The target is the malonate decarboxylase acyl carrier protein from Pseudomonadota.

Target sequence: MEKFAKAFPSKPLPSKTAKPWALAGVVGSGNLEVLLERGGKPSNAMECHVETSIPGYKAAWLAALSDFAHHYAAGGTKVTINDQGAPPVLVTLRLRQAYDHLIKGDK

Starting binder sequence: MSPLEEVREAAKASYDFLVETKGKSKEEAKNILLEAIDIFFEIYADEYPDEKEDVIEEFLAYV

Modelled complex:
Amino acid sequence: MEKFAKAFPSKPLPSKTAKPWALAGVVGSGNLEVLLERGGKPSNAMECHVETSIPGYKAAWLAALSDFAHHYAAGGTKVTINDQGAPPVLVTLRLRQAYDHLIKGDK
Amino acid sequence: MSPLEEVREAAKASYDFLVETKGKSKEEAKNILLEAIDIFFEIYADEYPDEKEDVIEEFLAYV
């Protein structure tokens, strides 16, 4: 079990979103859960909290989160991740899934 | 490389990683990546409205 937190520079989230928060995924073997909440501070950073069952991948997590924050306007959000060994492709898709749900709703 | 081509290759590579490195059963790894493919087509529904079944079929033939 490994836990860490870091804030990543990101352009501010749009002032209006379909939801105040979005949850994507499930905590289960080879999977992850991503909770994305608006209302974090400062408005130009994505605040991430990661708990993972697989130690030793902090640098990879930081790179993936940095890349997401660079490509999406997620400033002013708090991201909470509970990971049980998800492969990189699923990490990327869950982040994008949660973001799209926040912006557009669950449809 | 297009997002469609990327997910096709990444699904196979991730399956191999889960089975060979993480010791997941083939059935568990298969189901995890089928879920990833579903998420991809949820995100890219407008861009790739008709390609999901072909991608799934290709993946299932690989595993």

Every structure and binding effect described here is a computational prediction, not a measurement.

Changing binder Met1 to Gln, Lys22 to Arg and Lys24 to Met appears highly beneficial to predicted binding. Lys22, in the first helix, only grazes target Ile54, whereas Arg22 rests against target Ile54 and Gly85 and hydrogen-bonds to the Gly85 backbone. Its flat guanidinium group plausibly suits these loops by offering both a packing surface and hydrogen-bond donors. In the binder's loop, Met24 keeps the contact with target Ser29 but gives up a hydrogen bond, while position 1 has no lasting contact either way. Binder Ile32 also gains contact with target Pro87. The three replacements share the credit, and this mutant becomes the working design, which changes only when a mutant improves on it.

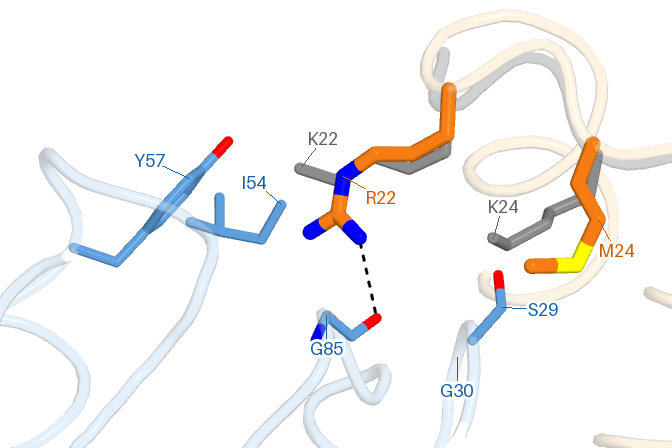
Binder Lys22 to Arg and Lys24 to Met are shown near target Ser29, Ile54 and Gly85, with old side chains gray, new ones orange and target residues blue. Each close-up shows one of several predicted models, with close polar atoms joined by dashes; a bond that most other predictions lack is treated as absent in the text.

The mutant with Met24 to Lys and Ile39 to Glu is classed as strongly reducing predicted affinity. It cannot be placed reliably on the target. Lys24 is compatible with a bound pose in the starting binder, so suspicion falls on position 39 in the second helix. Ile39 lies against target Leu93, Arg94 and Gln97, where a carboxylate would probably be costly to bury despite the nearby arginine.

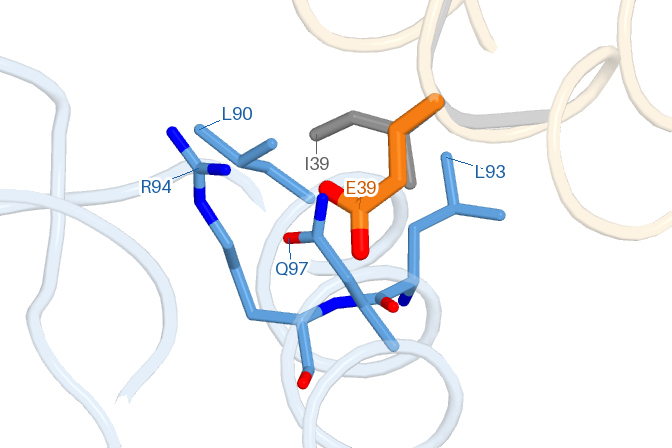
Binder Ile39 to Glu is overlaid on the working design's pose beside target Leu93, Arg94 and Gln97.

If Arg22 to Lys and Ile32 to Leu are made, the binder is expected to bind much worse. Lys22 still meets target Ile54 but loses both the packing and the hydrogen bond at Gly85. Leu32 keeps target Gly30 and trades Pro87 for Asn31 and Leu90, while binder Glu35 loses its hydrogen bond to target Asn31. The lost polar contacts may explain the decline, and neither replacement is kept.

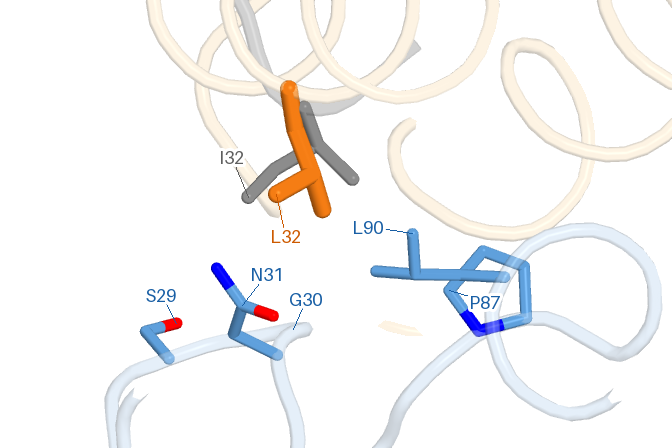
Binder Ile32 to Leu is shown with target Gly30, Asn31, Pro87 and Leu90.

The pair Ala11 to Val and Ile43 to Val appears beneficial to modelled binding. Ile43 leans on target Arg96; the shorter Val43 touches both Arg96 and Gln97 and forms a backbone hydrogen bond with Arg96. A smaller side chain may let this end of the second helix settle closer. Position 11 makes no consistent target contact before or after, though it could act through the binder's fold. Both replacements enter the working design.

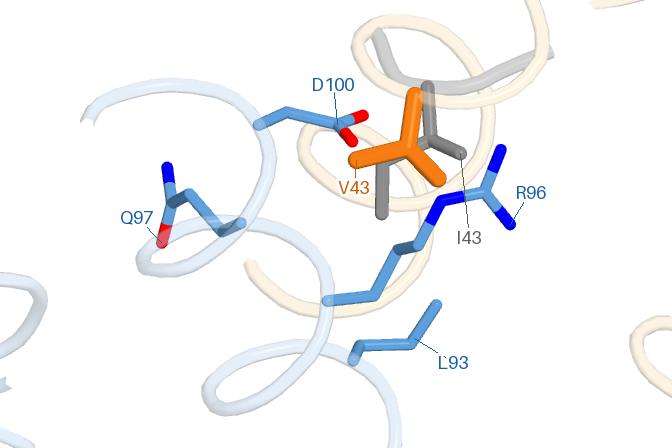
Binder Ile43 to Val is shown with target Leu93, Arg96, Gln97 and Asp100.

For Ala10 to Ile, Glu35 to Asp and Glu42 to Asn, the computed classification is strongly affinity-reducing. No dependable complex emerges. In the working design, Ala10 touches target Val89, Glu35 hydrogen-bonds to target Asn31 and forms a salt bridge with Arg94, and Glu42 hydrogen-bonds to target Gln97 and His101. The shorter polar side chains may fail to reach these partners, and isoleucine may crowd Val89.

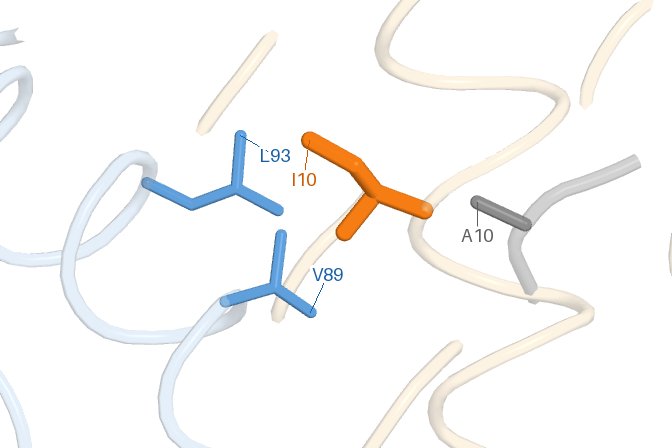
Binder Ala10 to Ile is shown with target Val89 and Leu93.

With Ile32 to Gln, Ile39 to Trp and Val43 to Tyr, the binder is predicted to bind far worse. Its position on the target becomes uncertain. Glutamine brings a polar group to where Ile32 now meets target Gly30, Asn31 and Pro87, and two large rings replace compact side chains facing the target helix. Either change could spoil a close fit.

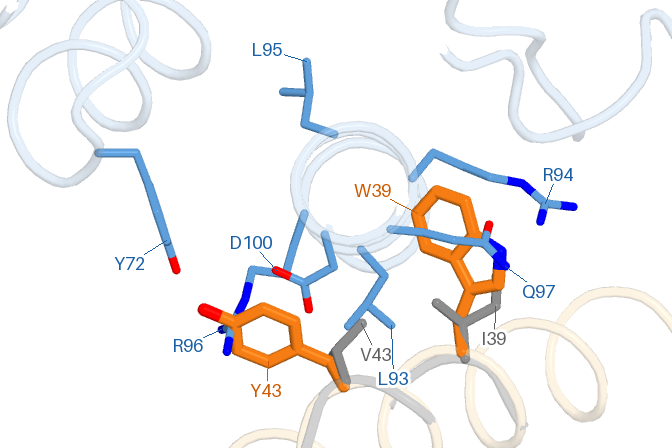
Binder Ile39 to Trp and Val43 to Tyr are overlaid on the working design's pose near target Leu93, Arg96 and Gln97.

Combining Glu42 to Arg with Val43 to Tyr appears very detrimental to predicted binding. With no trustworthy pose, the explanation rests on the old contacts. Arginine cannot accept hydrogen bonds from target Gln97 and His101 as glutamate can, and it adds positive charge near target Arg96. Tyrosine may also be too bulky for the space Val43 occupies.

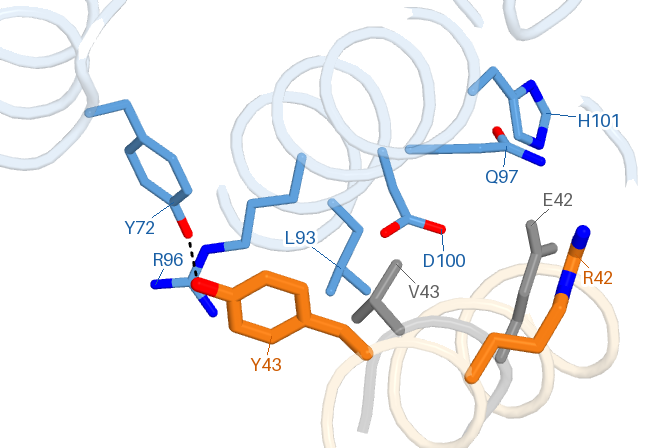
Binder Glu42 to Arg and Val43 to Tyr are shown with target Arg96, Gln97 and His101.

The mutant carrying Arg22 to Val and Ile32 to Ser falls in the strongly affinity-reducing class, by prediction. Val22 loses the contacts with target Ile54 and Gly85, presumably for lack of reach. Ser32 hydrogen-bonds to the backbone of target Gly30 but gives up isoleucine's packing. Binder Met24 picks up target Gly30, while distant Val43 loses its hydrogen bond to target Arg96 and its contact with Gln97. The new contacts evidently do not offset losses at both ends of the interface.

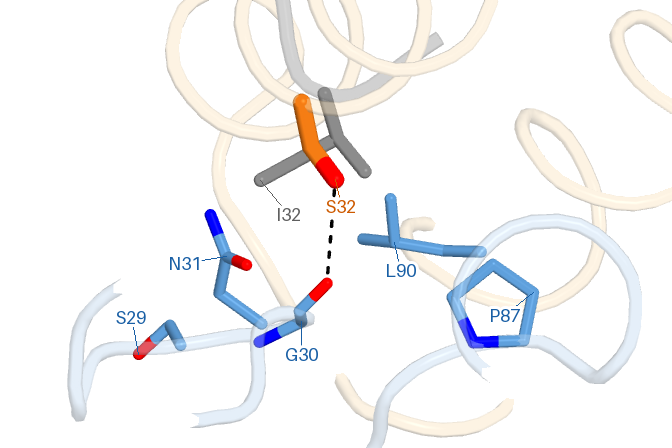
Binder Ile32 to Ser is shown with target Gly30, Asn31 and Pro87.

If Arg22 to Lys, Ile39 to Glu and Tyr44 to His are made, much weaker binding is expected. The mutant has no well-defined placement. Tyr44 only brushes target Arg96, so the likelier causes are removing the arginine that bonds to target Gly85 and putting a charge against target Leu93.

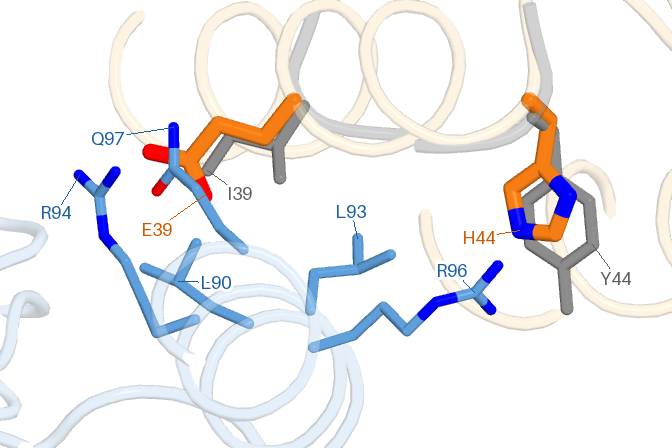
Binder Ile39 to Glu and Tyr44 to His are overlaid on the working design's pose near target Leu93, Arg94 and Arg96.

Together, Phe17 to Trp and Met24 to Gln appear inconsequential for predicted binding. Phe17 skims target Tyr57, whereas Trp17 rests on target Pro87. Gln24 keeps the contact with target Ser29 and adds a hydrogen bond to it, but binder Arg22 stops packing against target Gly85. Gains and losses may cancel, and the working design retains Phe17 and Met24.

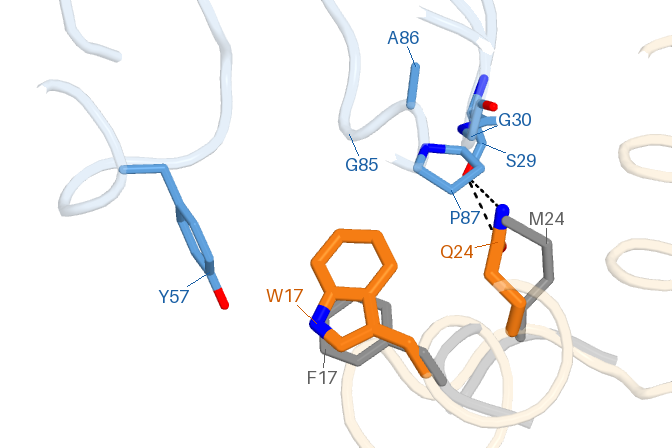
Binder Phe17 to Trp and Met24 to Gln are shown with target Ser29, Tyr57 and Pro87.

Ala10 to Lys with Arg22 to Glu is classed as sharply lowering computed affinity. The binder shifts on the target, and neither new residue holds a contact. A long, charged lysine seems a poor match for target Val89, and glutamate cannot donate the hydrogen bond that arginine gives to the target's Gly85 backbone.

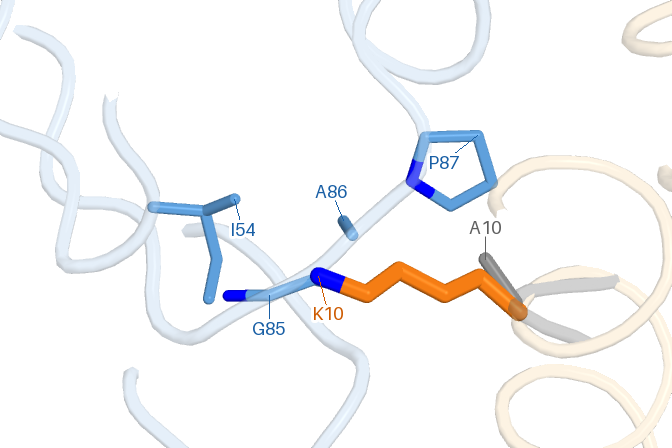
Binder Ala10 to Lys is shown with the old binder overlaid on the new pose, alongside target Ile54, Gly85 and Pro87.

Given Glu35 to Trp and Phe40 to Glu, the binder is predicted to hold the target far less well. No credible bound arrangement is found. Tryptophan cannot form the salt bridge with target Arg94, while glutamate puts a charge where Phe40 covers target Leu93. Each reverses the chemistry that its part of the target seems to prefer.

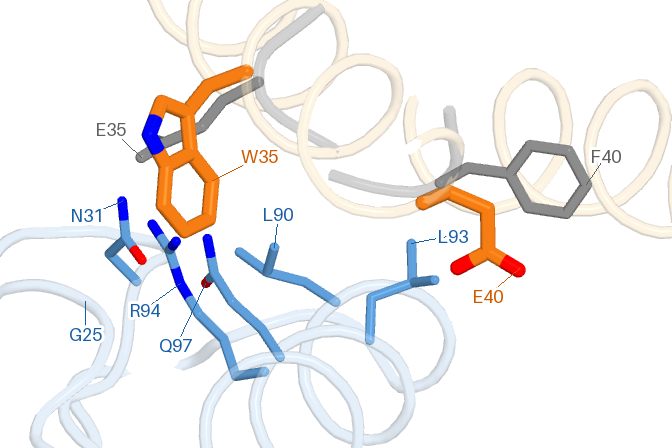
Binder Glu35 to Trp and Phe40 to Glu are overlaid on the working design's pose near target Asn31, Leu93 and Arg94.

The set Arg22 to Val, Glu28 to Tyr and Ile32 to Tyr appears severely detrimental to modelled binding. The pose is unresolved. Glu28 has no regular target contact to lose, but valine lacks arginine's reach toward target Gly85, and Tyr32 may be too large to fit against target Gly30 and Pro87.

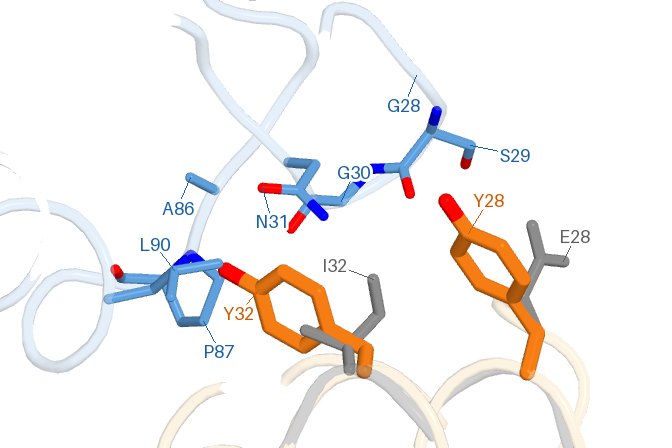
Binder Glu28 to Tyr and Ile32 to Tyr are overlaid on the working design's pose near target Ser29, Gly30 and Pro87.

For Arg22 to Lys with Glu28 to Asp, the predicted classification is affinity-reducing. Lys22 makes only glancing contact with target Ile54, Gln84 and Gly85, without the backbone hydrogen bond. Neither acid at position 28 engages the target steadily, which points to position 22 and suggests that positive charge alone cannot stand in for arginine.

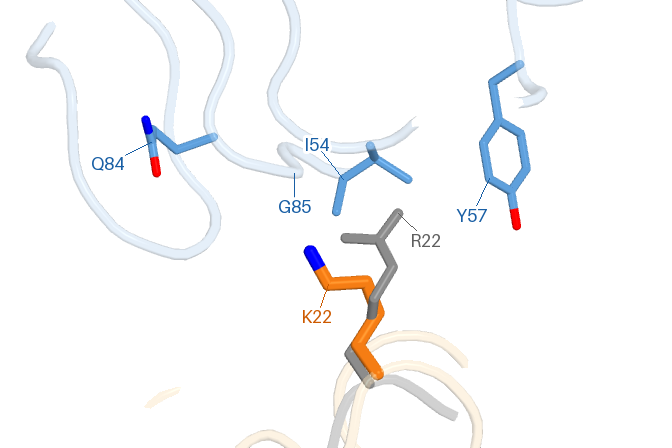
Binder Arg22 to Lys is shown with target Ile54, Gln84 and Gly85.

If Ala10 to Val, Ile39 to Glu and Glu42 to His are made, the binder is expected to bind far worse. As with the earlier Glu39 mutants, no reliable pose results, consistent with a need for nonpolar packing on target Leu93. Histidine may also miss the hydrogen bonds to target Gln97 and His101, and the effect of valine beside target Val89 cannot be separated out.

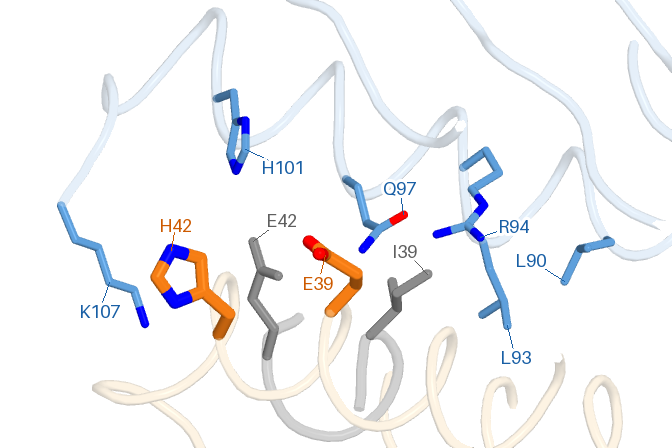
Binder Ile39 to Glu and Glu42 to His are shown with target Leu93, Arg94, Gln97 and His101.

Pairing Ile32 to Leu with Val43 to Ile appears to make little difference to predicted binding. Leu32 keeps target Gly30 and Asn31 and exchanges Pro87 for Leu90. Ile43 keeps target Arg96 and gains Leu93, but loses Gln97 and the backbone hydrogen bond. Similar aliphatic residues thus seem acceptable in this combination, which cautions against crediting Val43 alone for the earlier gain. The working design is unchanged.

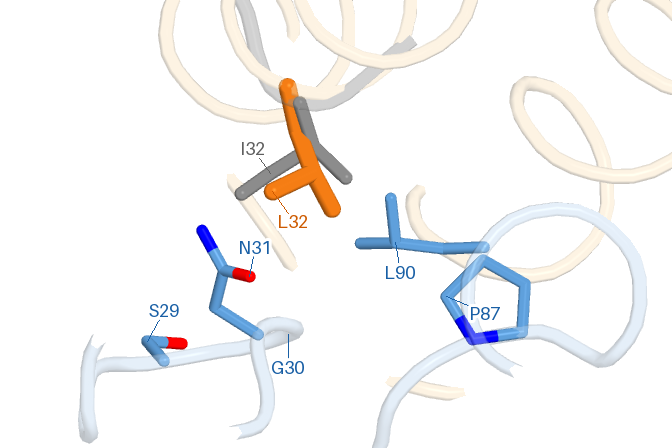
Binder Ile32 to Leu is shown among target Gly30, Asn31, Pro87 and Leu90.

The mutant with Ser14 to Leu, Met24 to Ser and Tyr44 to His rates as strongly affinity-reducing in the prediction. It cannot be positioned with confidence. Small Ser14 sits against target Pro87, so leucine may push the first helix away. Ser24 also offers target Ser29 less surface, while Tyr44 has little contact to lose.

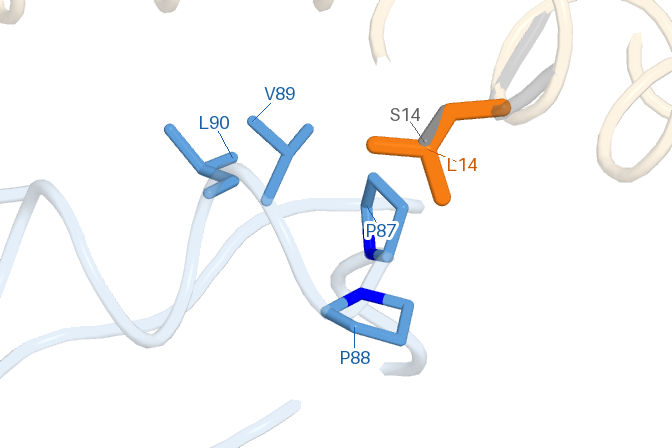
Binder Ser14 to Leu is overlaid on the working design's pose beside target Pro87, Pro88 and Val89.

With Ile39 to Leu, Phe40 to Ala and Tyr44 to Phe, much poorer binding is predicted. Leu39 keeps the same partners, Ala40 still touches target Leu93, and Phe44 loses only a faint contact with target Arg96, so the local contacts explain little. Elsewhere, binder Val11 and Ser14 gain contacts with target Val89, as does Phe17 with target Tyr57. However, Met24 leaves target Ser29, and Glu42 loses its hydrogen bonds to target Gln97 and His101. Removing the Phe40 ring may alter how the helices sit.

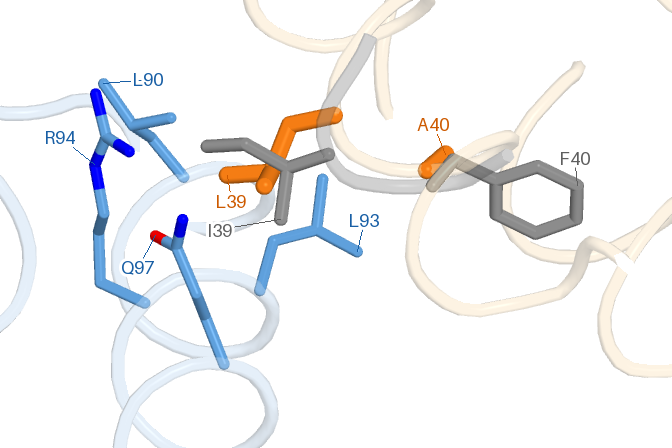
Binder Ile39 to Leu and Phe40 to Ala are shown with target Leu93, Arg94 and Gln97.

Changing Leu18 to Phe, Ile32 to Met and Phe40 to Asp appears highly detrimental to computed binding. No convincing complex is obtained. Leu18 and Ile32 both touch target Pro87, and reshaping them together may disturb that fit, while aspartate is probably a poor neighbor for target Leu93. None of these replacements is kept.

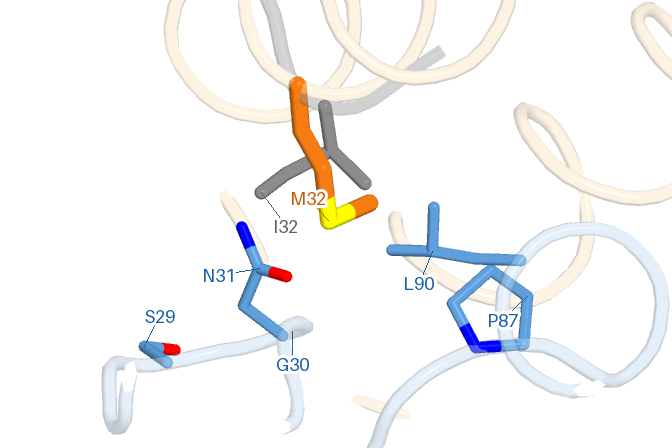
Binder Ile32 to Met is overlaid on the working design's pose near target Gly30, Asn31 and Pro87.

The best design overall carries Met1 to Gln, Ala11 to Val, Lys22 to Arg, Lys24 to Met and Ile43 to Val. It is predicted to bind far better than the starting binder, and its interface is modelled with confidence.

Best binder sequence: QSPLEEVREAVKASYDFLVETRGMSKEEAKNILLEAIDIFFEVYADEYPDEKEDVIEEFLAYV

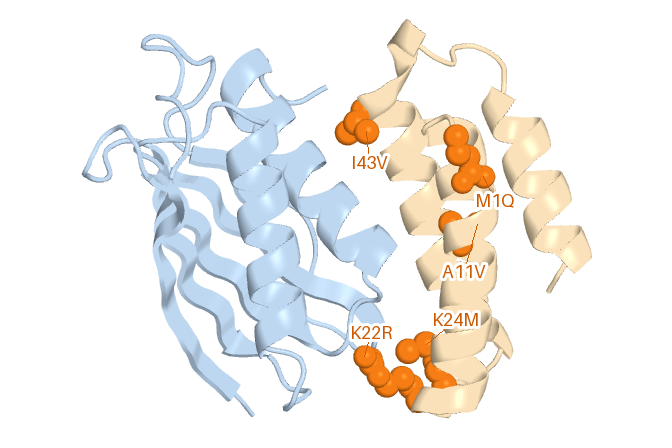
The whole complex is shown with the target pale blue, the binder pale orange and side chains that differ from the start as orange spheres.

The predictions favor a closely fitted nonpolar center with specific polar contacts around it, although each preference is inferred from replacements made in groups. Along the target helix, they favor binder Ile39 and Phe40 against Leu93, and a compact valine or isoleucine at position 43 against target Arg96. They favor an aliphatic residue at position 32 over target Gly30 and Asn31, with binder Leu18 and small Ser14 against target Pro87 and small Ala10 against target Val89.

The preferred polar anchors are binder Arg22 at the target's Gly85 backbone, Glu35 at target Asn31 and Arg94, and Glu42 at target Gln97 and His101. Binder positions 17 and 24 allow some latitude, accepting tryptophan and glutamine together. The predictions disfavor mutants that put acids at 39 or 40, large rings at 32, 39 or 43, or extra bulk at 10 or 14, as well as those that strip away the Phe40 ring or shorten the polar anchors or reverse their charge.